User: The target is a four helix bundle protein from a Myxococcales bacterium.

Target sequence: MFGHQRLYCYNLCLGVAKRMPELIGSWPSGSGYLVDQLKRALSSVILNIAEGNGRKSIKERRRFFDIAIGSAAEVSSIFDVARAYGYITEPVYEELQSELLQVVRMLYKLK

Starting minibinder: DDDDDEIDEEAEAIYDLFLEAIEANSDYFSEEIKKDLLRIAEKIKEAMKEEADREKIMELMFEFFDIMFDEVRKKKKKKH

This is the structural model for those sequences.
Amino acid sequence: MFGHQRLYCYNLCLGVAKRMPELIGSWPSGSGYLVDQLKRALSSVILNIAEGNGRKSIKERRRFFDIAIGSAAEVSSIFDVARAYGYITEPVYEELQSELLQVVRMLYKLK
Amino acid sequence: DDDDDEIDEEAEAIYDLFLEAIEANSDYFSEEIKKDLLRIAEKIKEAMKEEADREKIMELMFEFFDIMFDEVRKKKKKKH
Repeated sequence: MFGHQRLYCYNLCLGVAKRMPELIGSWPSGSGYLVDQLKRALSSVILNIAEGNGRKSIKERRRFFDIAIGSAAEVSSIFDVARAYGYITEPVYEELQSELLQVVRMLYKLK
Repeated sequence: DDDDDEIDEEAEAIYDLFLEAIEANSDYFSEEIKKDLLRIAEKIKEAMKEEADREKIMELMFEFFDIMFDEVRKKKKKKH
């Protein structure tokens, strides 16, 4: 049983989610599409982690965690674009990507 | 059954996650906005416990982040 790793995965997602409002608050008005994609992808990561954690079926758990991994990759790509446009600094970008990588690695261990 | 019990725990964990997100950004929110965000977080929790349609839950989560992001963006412009 990976109960404490489940909480760790949520805490990593929380850390990213807590910083997003302040981070994107300074992005220019033309970034609306990217911000909307981020809201959707982040919601998908969170929900699919919760759905996978709530399943006793190994097959269903893996299915949800695979979706969460895909959504986390989308969040990572959004940060790639934000960095390319200069919306986030290199240190912030590296920190965010590191946290997303930890989420993905944990999901692989849990599935 | 046991799957339903585990989804209730996950719904509570998600609710706690959203509460912490509200608190972390609370300086940006009026009391009215905090109440709206709390109401949405509660709706997400209840929808998960009722095993509502996934798209409904996703829409609620999108609405939560939409309100949070918009309010922080507005306040950052005014604080300058």

Reply: All structures and binding effects here are model predictions, so experiments might show something different.

User: What does D3N/E6D/A13F/D66Q do in the first trial?

Reply: It is predicted to be highly damaging, and the starting design remains the reference. Binder Asp3 and Glu6 originally meet target Lys56, Ala13 meets Tyr10, and Asp66 forms a salt bridge with Lys39. The variant has no reliable modelled placement, so the cause is unclear.

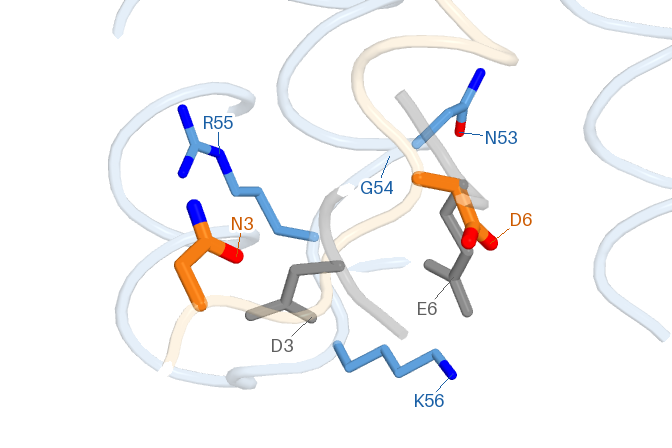
E6D and D3N near target Gly54 and Lys56, with old side chains gray, new ones orange and target residues blue. Dashes in these pictures mark polar contacts in a single prediction; the discussion ignores those that don't recur across predictions.

User: And M61H/F65V/D66Y, in the binder's third helix?

Reply: Predicted affinity is far lower, again without a dependable pose. In the reference, binder Met61 and Phe65 cover a greasy target patch around Ile46. Polar histidine and small valine may cover it poorly, but the Lys39 salt bridge is removed too.

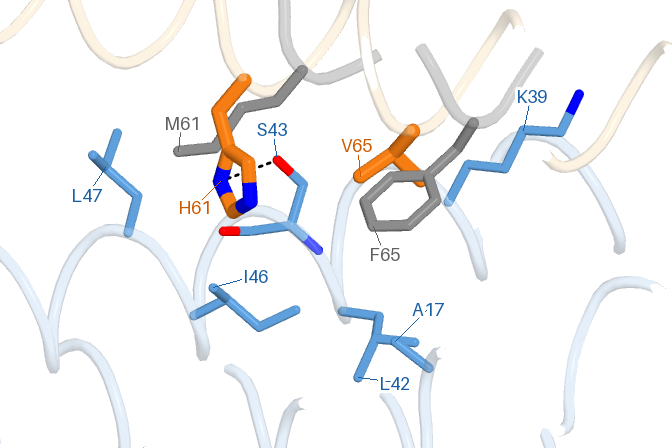
M61H and F65V beside target Leu42, Ile46 and Leu47.

User: How does K76M fare?

Reply: It outperforms in silico and becomes the reference. Binder Lys76 rests against target Gly25, while methionine also reaches Glu22, as binder Val72 now does. An uncharged side chain may settle better here, even though binder Asp3 loses target Lys56.

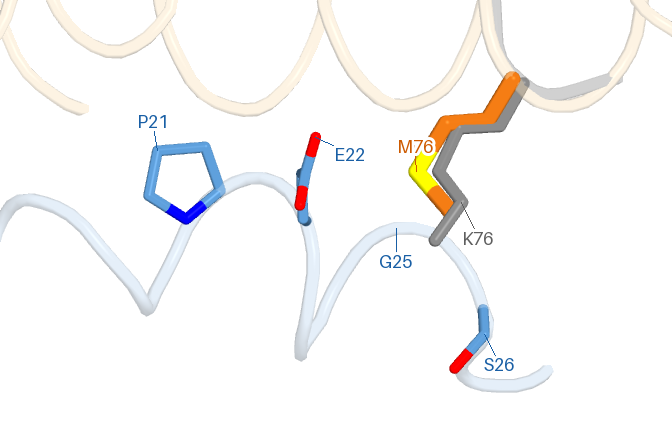
K76M near target Glu22 and Gly25.

User: What about D2N/E6M/F65V/M68R?

Reply: Expect a much weaker binder. Binder Met6 gains contact around target Arg55, but Val65 loses phenylalanine's reach to Ser43 and Ile46, and Arg68 only grazes Pro21, where methionine sat snugly. Lost nonpolar contact is a plausible cause, though no replacement is isolated.

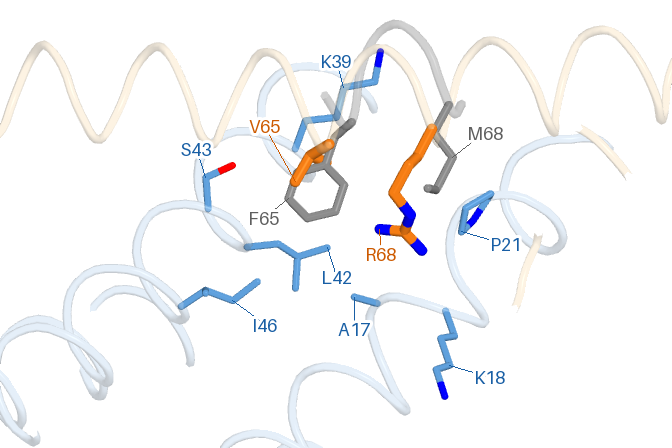
F65V and M68R near target Pro21, Lys39 and Ile46.

User: What happens with E6D/L17I/F62R?

Reply: Predicted affinity is about unchanged, so the reference stays. Binder position 6 remains peripheral, and Ile17 trades target Leu14 for Tyr10. Arg62 keeps target Lys39 but loses Asp36 and Arg40, suggesting that the aromatic ring there is dispensable.

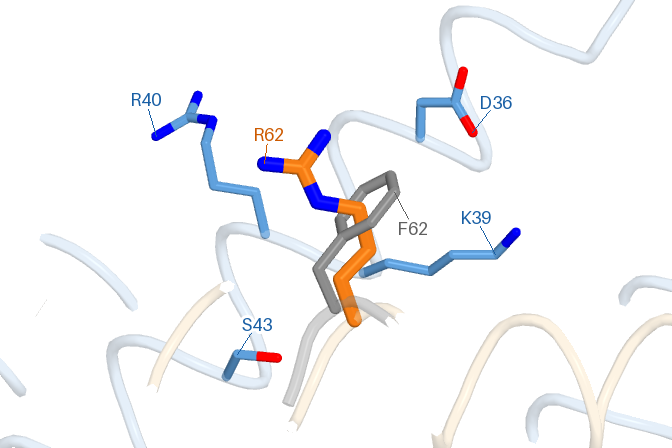
F62R beside target Asp36, Lys39 and Arg40.

User: What comes of E10K/D66L/M76I?

Reply: Predicted affinity decreases sharply, and no trustworthy complex emerges. Binder Glu10 and Asp66 had paired with target Arg6 and Lys39. Lysine reverses one charge and leucine erases the other, which could explain the result, although Met76 changes as well.

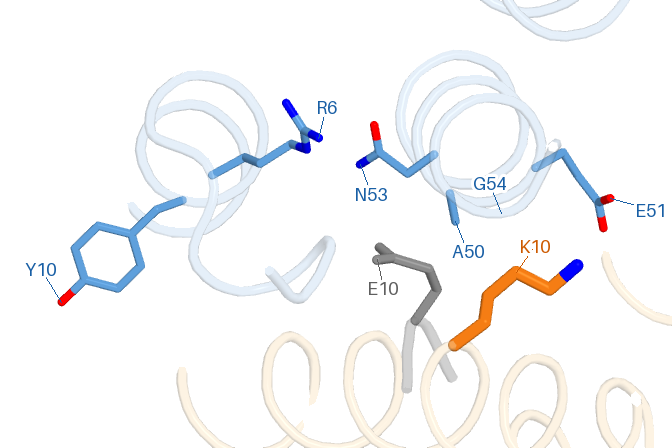
E10K near target Arg6, Tyr10 and Asn53.

User: And R73N alone?

Reply: It underperforms in silico. Binder Arg73 lies against target Gly25, which the shorter asparagine hardly reaches, and binder Phe62 loses target Asp36. Length probably matters at this position.

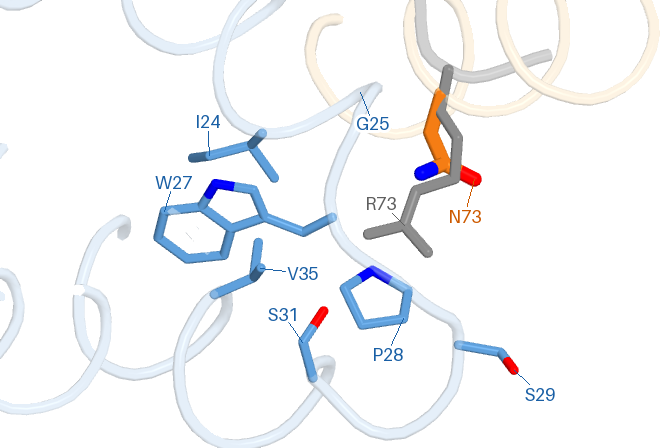
R73N near target Gly25 and Trp27.

User: What does E6Y do?

Reply: It is predicted to be tolerated, with no clear gain, and is not kept. Binder Glu6 only brushes target Gly54 and Lys56. Tyrosine leans on both, and its backbone hydrogen-bonds to that of Gly54, but added contact at this edge apparently counts for little.

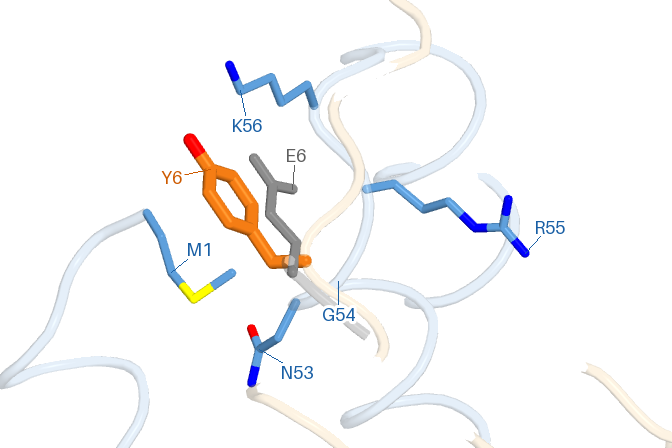
E6Y beside target Gly54 and Lys56.

User: How about E10F?

Reply: This is expected to be a far weaker binder. Binder Glu10 makes a salt bridge with target Arg6 and hydrogen bonds with Tyr10 and Asn53. Phenylalanine can do neither and lies against Ala50, Glu51 and Gly54 instead, while binder Ile14 loses target Tyr10.

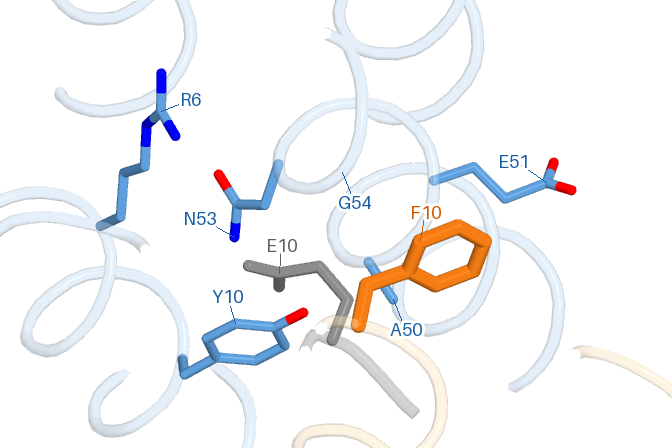
E10F among target Arg6, Tyr10, Ala50 and Gly54.

User: And E10A at the same position?

Reply: Predicted affinity is lower, though less drastically. Alanine also gives up the polar network, and binder Ile14 again loses target Tyr10. A new salt bridge from binder Asp2 to target Lys56 does not compensate. Both replacements point to the carboxylate's importance, and phenylalanine's bulk may add a further cost.

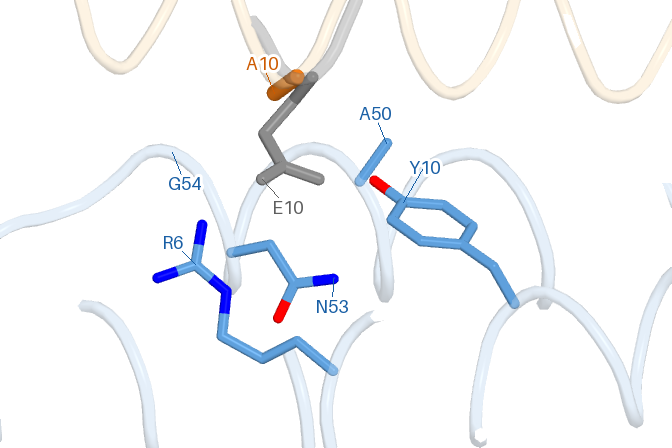
E10A near target Arg6, Tyr10 and Asn53.

User: What is the outcome of D3E/E6L/R54H/R73K?

Reply: The set is predicted to be advantageous and becomes the reference. Binder Glu3 hydrogen-bonds to the backbone of target Lys56, Asp2 pairs with that lysine's charge, and Leu6 rests on Gly54. Binder His54 gives up arginine's bond to target Asn48 and salt bridge to Glu51, but hydrogen-bonds to Glu51 and contacts Leu47. Binder Lys73, still long, keeps target Gly25 and bonds to the Trp27 backbone. The credit cannot be divided.

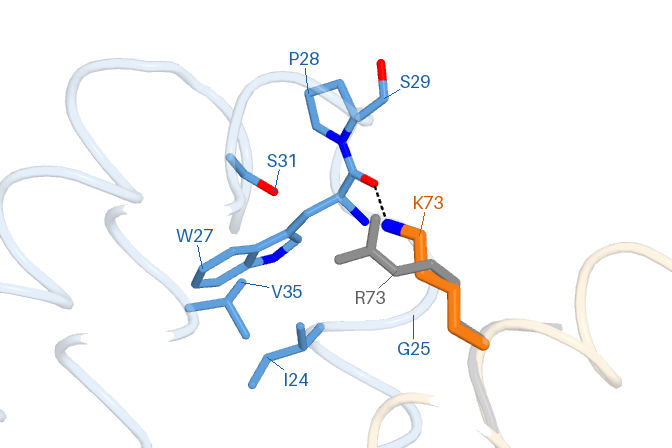
R73K near target Gly25 and Trp27.

User: What about E3M/E20I/N25I/F69L?

Reply: It underperforms badly in silico. Binder Met3 and Ile25 lose their predecessors' hydrogen bonds to the target backbone at Lys56 and Lys18. Binder Ile20 leaves target Leu14, and Leu69 lacks phenylalanine's contact with Pro21. Any of these losses may contribute.

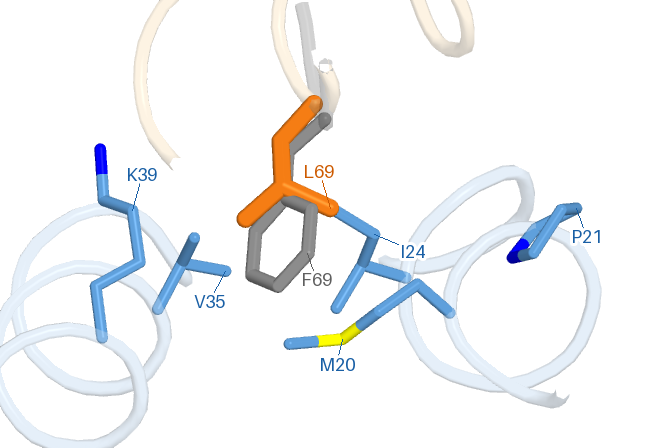
F69L beside target Met20, Pro21 and Ile24.

User: How does A13S/L17V/V72L do?

Reply: Predicted affinity is much lower. Binder Ser13 scarcely meets target Tyr10, Val17 loses Leu14, and Leu72 loses Glu22 while only skimming Pro21. Binder Glu10 also fits less closely, so several small mismatches may add up.

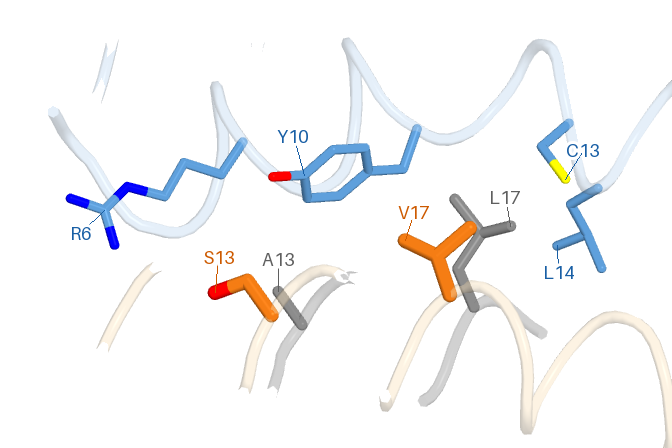
L17V and A13S near target Tyr10 and Leu14.

User: And E42Q, in the binder's second helix?

Reply: Predicted affinity is essentially the same, and the reference stands. Neither side chain makes lasting contact with the target, which probably explains the indifference.

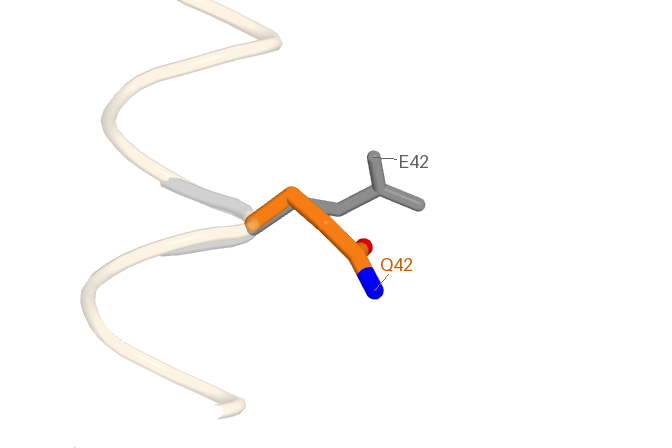
E42Q, with no target residue close enough to draw.

User: What does L17Q do?

Reply: Predicted affinity decreases. Binder Leu17 spans target Tyr10 and Leu14. Glutamine keeps Leu14 and hydrogen-bonds to Asn11 but loses Tyr10, and binder Glu10 loses target Ala50. The new bond seems poor compensation for nonpolar contact with the ring.

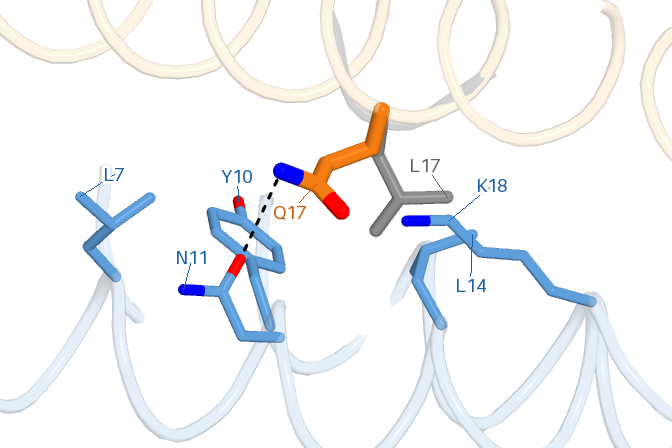
L17Q near target Tyr10, Asn11 and Leu14.

User: What happens with I14V/E20G/F62V?

Reply: It is expected to be a stronger binder and becomes the reference. Binder Val14 keeps target Tyr10 and trades Ala50 for Ile46, which Leu17 gains and Met61 loses. Binder Gly20 largely withdraws from target Leu14. Val62 retains target Lys39 and Arg40, and Arg40 gains binder Met58 and a salt bridge with Glu55. Smaller side chains may let the helices reseat, though none is tested alone.

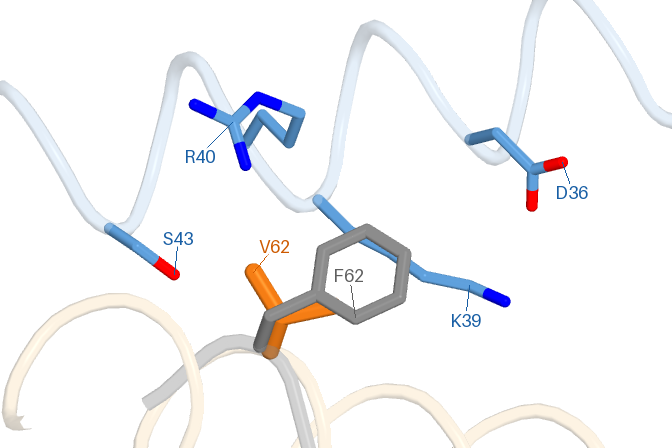
F62V beside target Lys39 and Arg40.

User: And D2E/L17R/A21G/Y28L?

Reply: This is predicted to be severely damaging, so it is not kept. Binder Glu2 retains the salt bridge to target Lys56, but Arg17 leaves Leu14 and Ile46 for Arg6 and Cys9, possibly disturbing binder Glu10, which loses its hydrogen bond to target Tyr10. Binder Leu28 also lacks tyrosine's bond to target Glu22, so the cause may be shared.

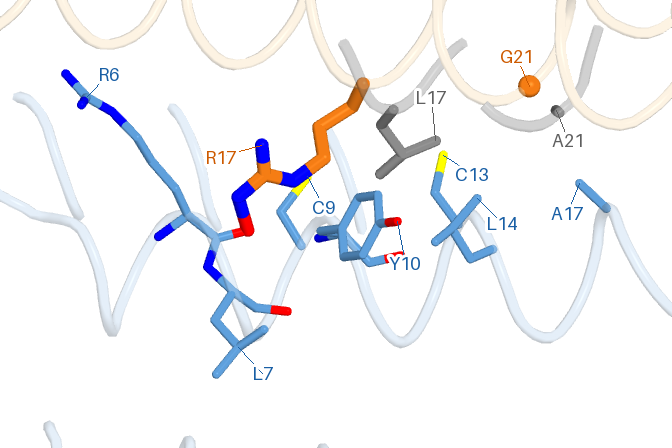
L17R and A21G near target Arg6, Tyr10, Leu14 and Ala17.

User: Which design is best overall?

Reply: The one combining K76M, D3E/E6L/R54H/R73K and I14V/E20G/F62V. Its modelled interface is confident, and its predicted affinity is far higher than the starting design's.

Final sequence: DDEDDLIDEEAEAVYDLFLGAIEANSDYFSEEIKKDLLRIAEKIKEAMKEEADHEKIMELMVEFFDIMFDEVKKKMKKKH

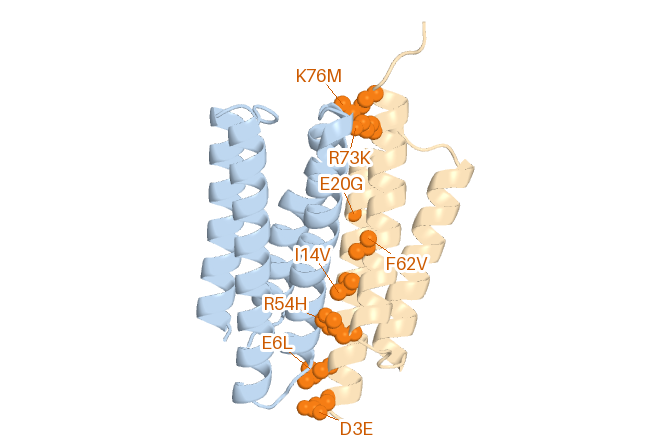
The final complex, with the target pale blue, the binder pale orange and side chains that differ from the start as orange spheres.

User: What does this target want from a binder?

Reply: The predictions favor nonpolar contact along the binder's first and third helices, flanked by polar anchors. The clearest anchor is binder Glu10, engaging target Arg6, Tyr10 and Asn53. Single replacements also support a nonpolar residue such as leucine at binder position 17, methionine at 76, and a long side chain at 73, where arginine and lysine both serve.

Evidence from combined replacements is less direct. It favors keeping binder Phe65 and Phe69 over the target surface from Ala17 to Lys39, Met61 against Leu47, and Asp66 paired with Lys39. Hydrogen bonds from binder Glu3, Asn25 and Tyr28 also appear worth preserving. Valine is accommodated at binder positions 14 and 62, and positions 6 and 42 accept some variation.

The predictions argue against removing the acid at binder position 10, putting polar side chains at 17 or shortening 73, and more tentatively against shrinking the phenylalanines at 65 and 69 or neutralizing Asp66.